# Substitutions in a minibinder against a DUF2442 domain-containing protein

The target is a DUF2442 domain-containing protein from Acidithiobacillus caldus.

Target sequence: MSLHIVQLEVVPTNDDQRLLRLVFSNGESGVVNLADELDGPVFGPLFQRGRFSEATLHPLFRTVTWPNGADLAPEFLLDLLRRQRGHAA

Starting binder sequence: SPKYLIRVPVPPPGGSLAEAALPGPLPPKGHVILPELSDEEAKRVLREILSYQYSPEELERMSVDELIEAAEEAVRRGKIWVRVAKLQ

Predicted structure:
């Protein structure tokens, strides 16, 4: 079974962070900050808090997805989680 | 009638769906799930995505189901990065 998202929670913030709590199919879990990743015509609009909070777990692809069609790869998200954990330690 | 979802990597500025679907040295960060597609829309998208793998004449002869199978085969061979789901 390929890597996929099992659980997704949008973590509310009152600053410029854009946080998701994720559980991956390999058992890893944690919080990622996407603020520096929301750029370009597809992902840039998601920096708006009301748009960002619309993230869901796609029922077929098992990815993080938004109503505008934007979709983030589980492999990218896991790599981001690991990098951000390394800095937070 | 059936509808289709196609998930492709985001193309670079000025790039095509065919180019976006080609594998790169790094896992793609972002993708787009296209709005639900009819048979004819799905055929048009899949023909574009497979244009490096098949001739236009070959692609024109394929049904939507054959195009989906060809795309899945190309993914298994590491030739493209796409995911397709048939609804209903």
């Amino acid at each position: 079974m390929s890597l996929h998202i099992v659980q997704l929670e949008v973590v509310p913030t009152n600053d410029d962070q854009r946080l998701l709590r994720l559980v991956f199919s390999n058992g890893e879990s944690g919080v990622v900050n996407l603020a520096d990743e929301l750029d370009g015509p597809v992902f840039g609009p998601l920096f708006q808090r009301g748009r960002f909070s619309e993230a869901t777990l796609h029922p077929l692809f098992r990815t993080v997805t938004w109503p505008n069609g934007a979709d983030l790869a589980p492999e990218f998200l896991l790599d981001l989680l690991r990098r951000q954990r390394g800095h937070a330690a | 009638s059936p509808k289709y979802l196609i998930r492709v990597p985001v193309p670079p500025p000025g790039g095509s769906l065919a180019e976006a679907a080609l594998p790169g040295p790094l896992p793609p960060k972002g993708h787009v799930i296209l709005p639900e597609l009819s048979d004819e829309e799905a055929k048009r998208v899949l023909r574009e995505i497979l244009s490096y793998q098949y001739s236009p004449e070959e692609l024109e002869r394929m049904s939507v189901d054959e195009l989906i199978e060809a795309a899945e085969e190309a993914v298994r061979r590491g030739k493209i990065w796409v995911r397709v789901a048939k609804l209903q």

Every structure and binding outcome described here is computed rather than measured.

1. With K29L+I33L in place, the target is predicted to be engaged far less well than by the starting design, which remains the running best. The binder's loop residue Lys29 forms salt bridges with target Glu37 and Asp39, while Ile33, on its second strand, lies against target His58, Phe61 and Asp71. The variant has no reliable bound model, so the lost charge and the altered branching are both suspects.

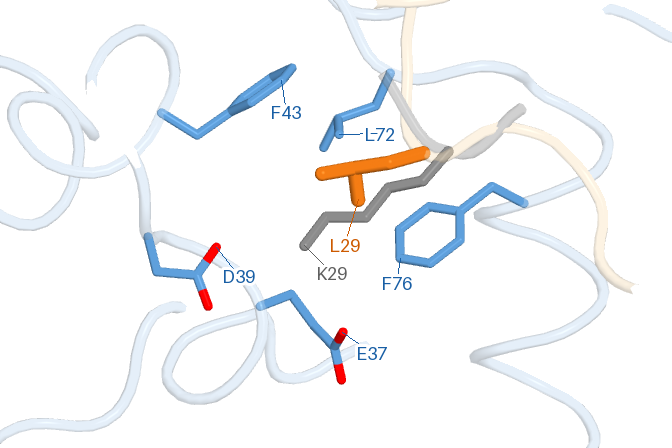
K29L is shown near target Glu37, Asp39 and Phe76, with the old side chain gray, the new one orange and target residues blue. Here and below, any dashes link polar atoms that lie close in one sampled model; the text follows the consensus of the predictions, so the two can differ.

2. When it comes to P35K, predicted binding gets worse. Pro35, on the binder's second strand, has no lasting contact with the target. Lysine adds a hydrogen bond to the backbone of target Pro67, while binder Arg83 loses one to the backbone of target Phe61. This exchange does not clearly explain the decline.

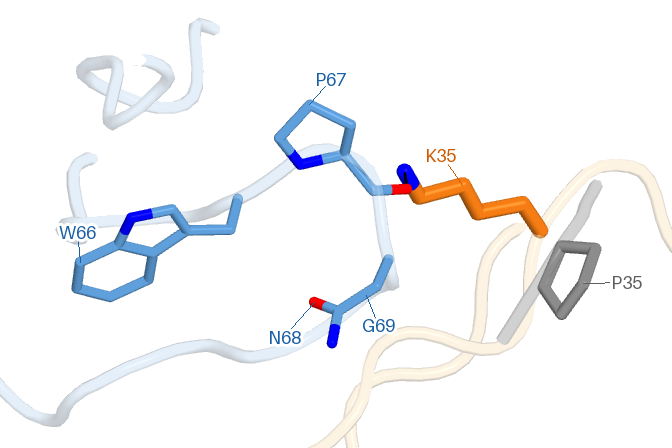
P35K is shown beside target Trp66, Pro67, Asn68 and Gly69.

3. Once E36A is in the sequence, affinity is expected to be higher, and the substitution is carried forward. Neither residue at this second-strand position holds a target contact, so the effect is probably indirect. Binder Lys29 gains packing against target Leu72, and binder His31 gains a hydrogen bond to target Asp71. Binder Arg83 again loses its hydrogen bond, which therefore seems dispensable.

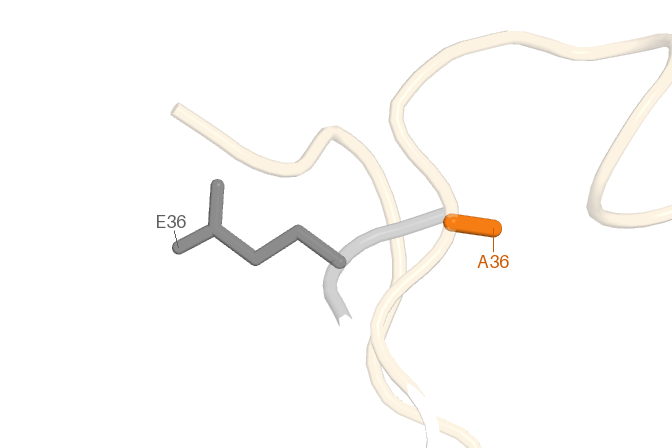
E36A is shown with no target residue close enough to draw.

4. Relative to the running best, L5V+R83L is predicted to strongly disfavor complex formation. Leu5 and Arg83, on the binder's first and third strands, both rest against target Phe61. The shorter replacements may cover that ring poorly, but no dependable model of the complex emerges, and their effects cannot be separated.

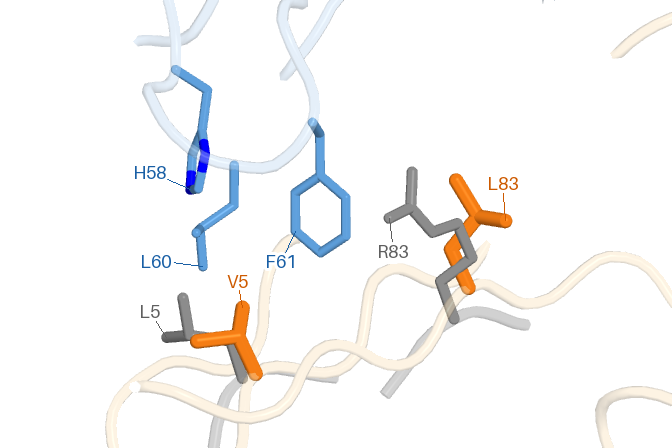
L5V+R83L is shown with target His58, Leu60 and Phe61.

5. With Y4F+R83Q in place, modelled engagement of the target improves, and both substitutions are kept. Position 4, on the binder's first strand, makes no steady contact before or after. Gln83 preserves the packing on target Phe61, suggesting that a positive charge is unnecessary there, and binder Lys29 now also meets target Phe43. Neither substitution can be credited alone.

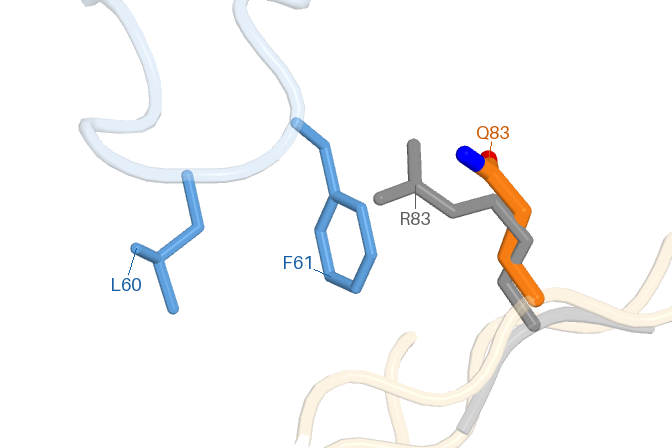
R83Q is shown beside target Leu60 and Phe61.

6. For L5M+K29R, computed binding gets much worse. In the running best, Leu5 touches target Phe61, and Lys29 combines its salt bridges with packing on target Phe43, Leu72 and Phe76. Methionine stays hydrophobic and arginine stays positive, so shape may matter at one or both sites. The variant cannot be placed on the target with enough certainty to say more.

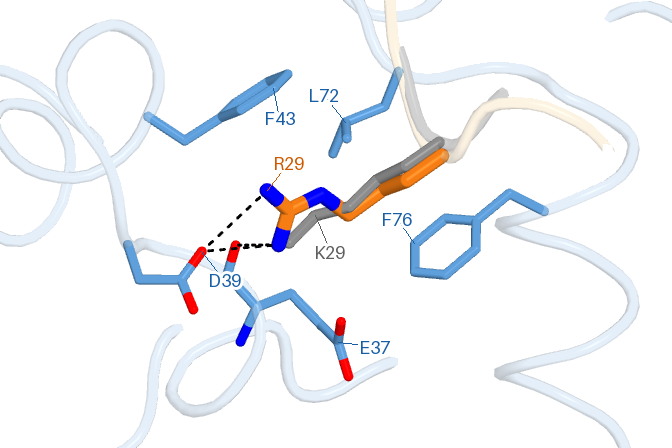
K29R is shown among target Glu37, Asp39, Phe43, Leu72 and Phe76.

7. Once V10Y+K29Y is in the sequence, predicted affinity is far lower. In a binder loop, Tyr10 keeps valine's contacts with target Val42 and Phe43 and adds Pro41. Tyr29 still meets target Phe43 and Phe76 but gives up the salt bridges, and binder His31 loses a backbone hydrogen bond to target Asp71. Removing the charge beside two acidic residues is a plausible cause, although Tyr10 may contribute.

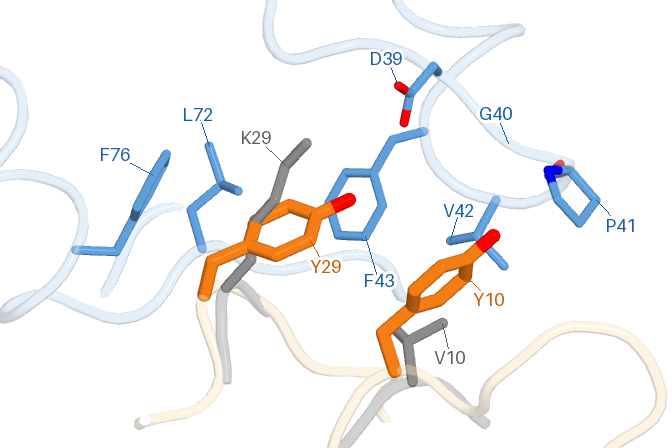
V10Y+K29Y is shown with target Asp39, Pro41, Val42, Phe43 and Phe76.

8. Compared with the running best, R7F+A85Y is expected to greatly disfavor the complex. Arg7, on the binder's first strand, pairs with target Asp71 and touches target Phe61, as does Ala85 on the third strand for the latter contact. Phenylalanine cannot form that salt bridge, and tyrosine may crowd the ring. Both ideas remain inferences, since the variant yields no trustworthy bound structure.

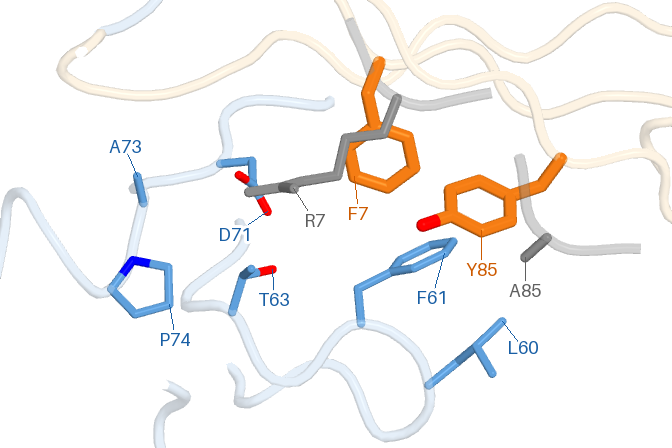
R7F+A85Y is shown near target Leu60, Phe61, Thr63 and Asp71.

9. With L26P in place, the target is engaged far less well in the prediction. Neither residue at this binder loop position makes a steady target contact. However, binder Val10 and Lys29 both lose target Phe43, and Lys29 also loses target Leu72, although binder His31 gains target Ala73. Proline's restricted backbone may reshape the loop that presents Lys29.

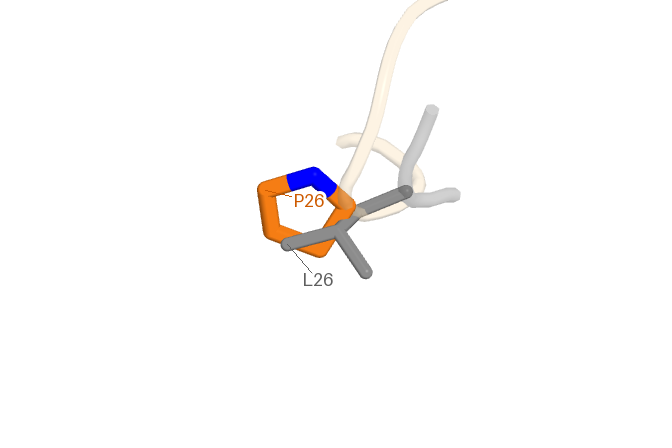
L26P is shown with no target residue within drawing distance.

10. When it comes to L37E+A85V, predicted binding gets better, and the pair joins the running best. The binder's loop position 37 has no persistent target contact in either form. Val85 packs against target Phe61 as alanine does, and binder His31 gains contact with target Ala73. A modestly larger hydrophobic group may fit the ring more snugly, but its share of the gain is unknown.

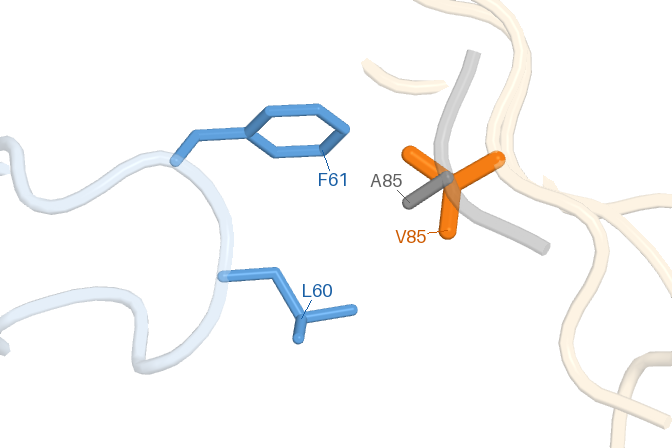
A85V is shown next to target Leu60 and Phe61.

11. Once H31F is in the sequence, computed affinity is much lower. On the binder's second strand, Phe31 retains histidine's backbone pairing with target Asp71 and its packing on target Asp71 and Ala73, but loses the other hydrogen bonds to the aspartate. Binder Lys29 and Val32 also part from target Phe43 and Val42, respectively. The carboxylate appears to need a polar partner, which a phenyl ring cannot supply.

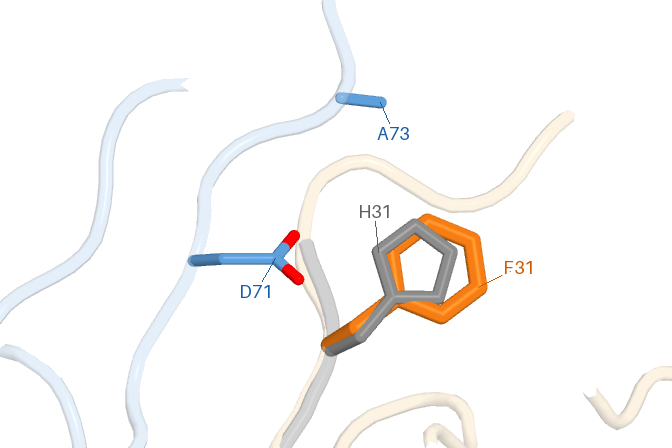
H31F is shown with target Asp71 and Ala73.

12. Relative to the running best, I33F is modelled as strongly disfavoring complex formation. Phe33 keeps isoleucine's backbone hydrogen bond with target Gly69 and its contact with target His58, but no longer touches target Phe61. Binder Gln83 and Val85 lose that ring too, suggesting that the bulkier side chain disrupts the cluster around it.

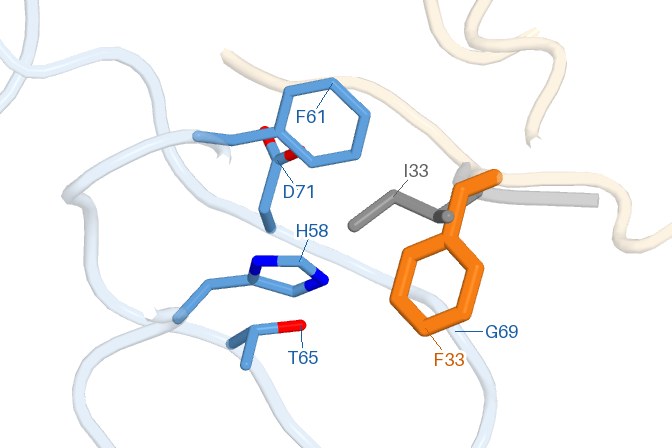
I33F is shown among target His58, Phe61, Gly69 and Asp71.

13. With V10P+K29R in place, predicted engagement is worse than for the running best. Pro10 retains target Val42 but loses Phe43. Arg29 preserves the salt bridges and the contact with target Phe76, yet no longer packs against target Glu37, Phe43 or Leu72. Lysine's slimmer tip may suit this partly hydrophobic site better, though arginine is never tested alone.

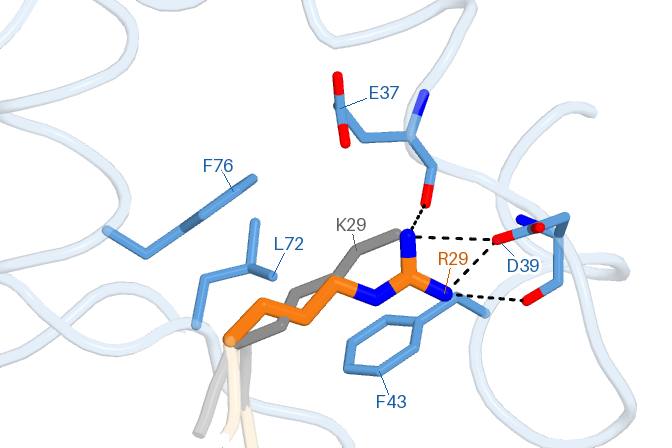
K29R is shown near target Glu37, Asp39, Phe43, Leu72 and Phe76.

14. For K43M, modelled binding stays about where it was, and the substitution is not kept. Neither lysine nor methionine at this position in the binder's second helix holds a target contact, which is consistent with the lack of effect.

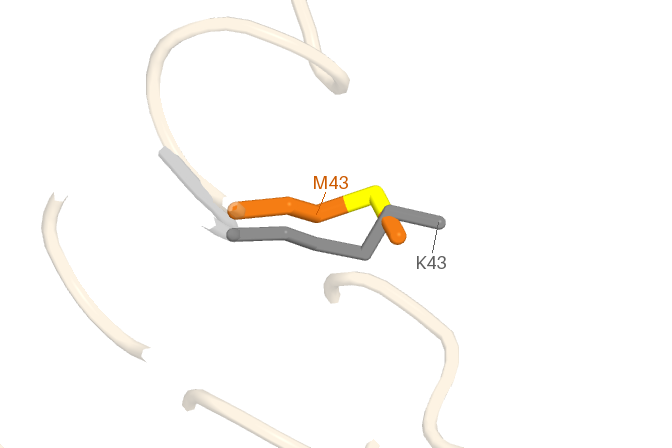
K43M is shown with no target residue near enough to include.

15. Once L5G is in the sequence, affinity is expected to be far lower. Binder Leu5 rests against target Phe61, whereas glycine only grazes it. Binder Val85 picks up target Leu60, while binder Val32 loses target Val42. Removing the side chain probably uncovers part of the ring, and glycine's flexibility may also loosen the first strand.

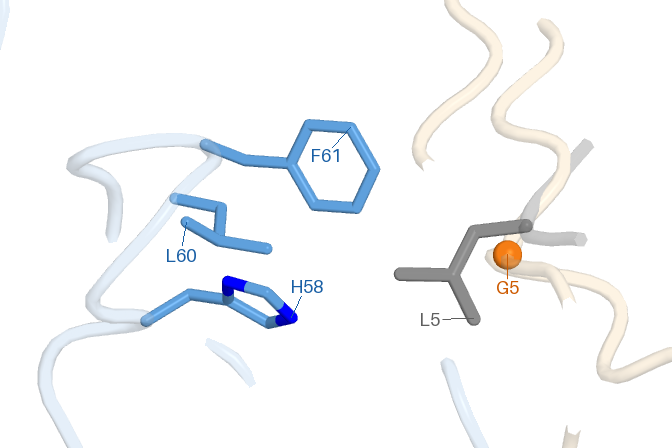
L5G is shown beside target His58, Leu60 and Phe61.

16. Against the running best, I33N+V85Y is predicted to greatly disfavor the complex. Asn33 adds hydrogen bonds to target Asp71 and the Gly69 backbone but loses isoleucine's contact with target His58. Tyr85 reaches target Leu60 as well as Phe61, while binder Gln83 loses the latter. The new bonds may not repay the cost of burying a polar amide, or tyrosine may be too large.

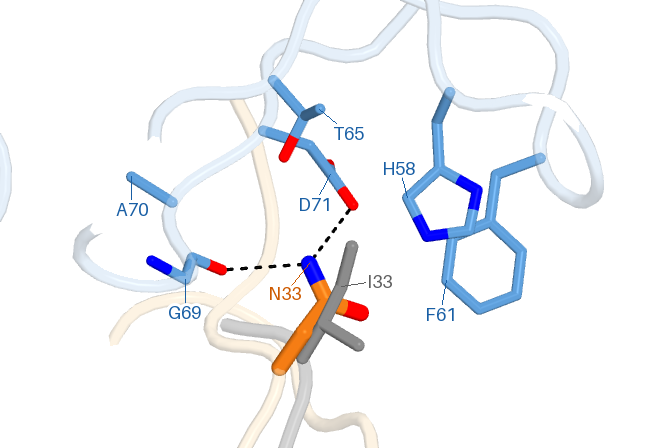
I33N is shown among target His58, Phe61, Gly69 and Asp71.

The overall best design comes from step 10 and carries Y4F+E36A+L37E+R83Q+A85V. It is predicted to bind far better than the starting design, with a confidently modelled interface.

Final binder sequence: SPKFLIRVPVPPPGGSLAEAALPGPLPPKGHVILPAESDEEAKRVLREILSYQYSPEELERMSVDELIEAAEEAVRRGKIWVQVVKLQ

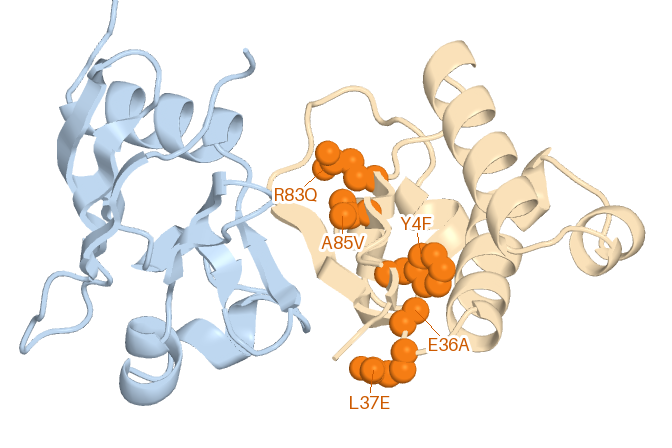
The final complex is shown with the target pale blue, the binder pale orange and the side chains that differ from the start as orange spheres.

The predictions favor a binder that pairs its backbone with target Ala73, Asp71 and Gly69 through positions 29, 31 and 33, and gives the nearby acidic groups suitable partners. Lysine at binder position 29 bridges target Glu37 and Asp39 while lying against Phe43, Leu72 and Phe76. Target Asp71 takes a salt bridge from binder Arg7 and hydrogen bonds from binder His31.

Around target Phe61, the predictions favor moderately sized aliphatic side chains, namely binder Leu5, Ile33 and Val85, accompanied by Arg7 and Gln83. Binder Val10 and Val32 provide small hydrophobic contacts with target Val42. In the binder, the clearest things to avoid are glycine at 5, proline at 26 and phenylalanine at 31 or 33. Paired substitutions also argue, less directly, against replacing Lys29 or Arg7 and against tyrosine at 85.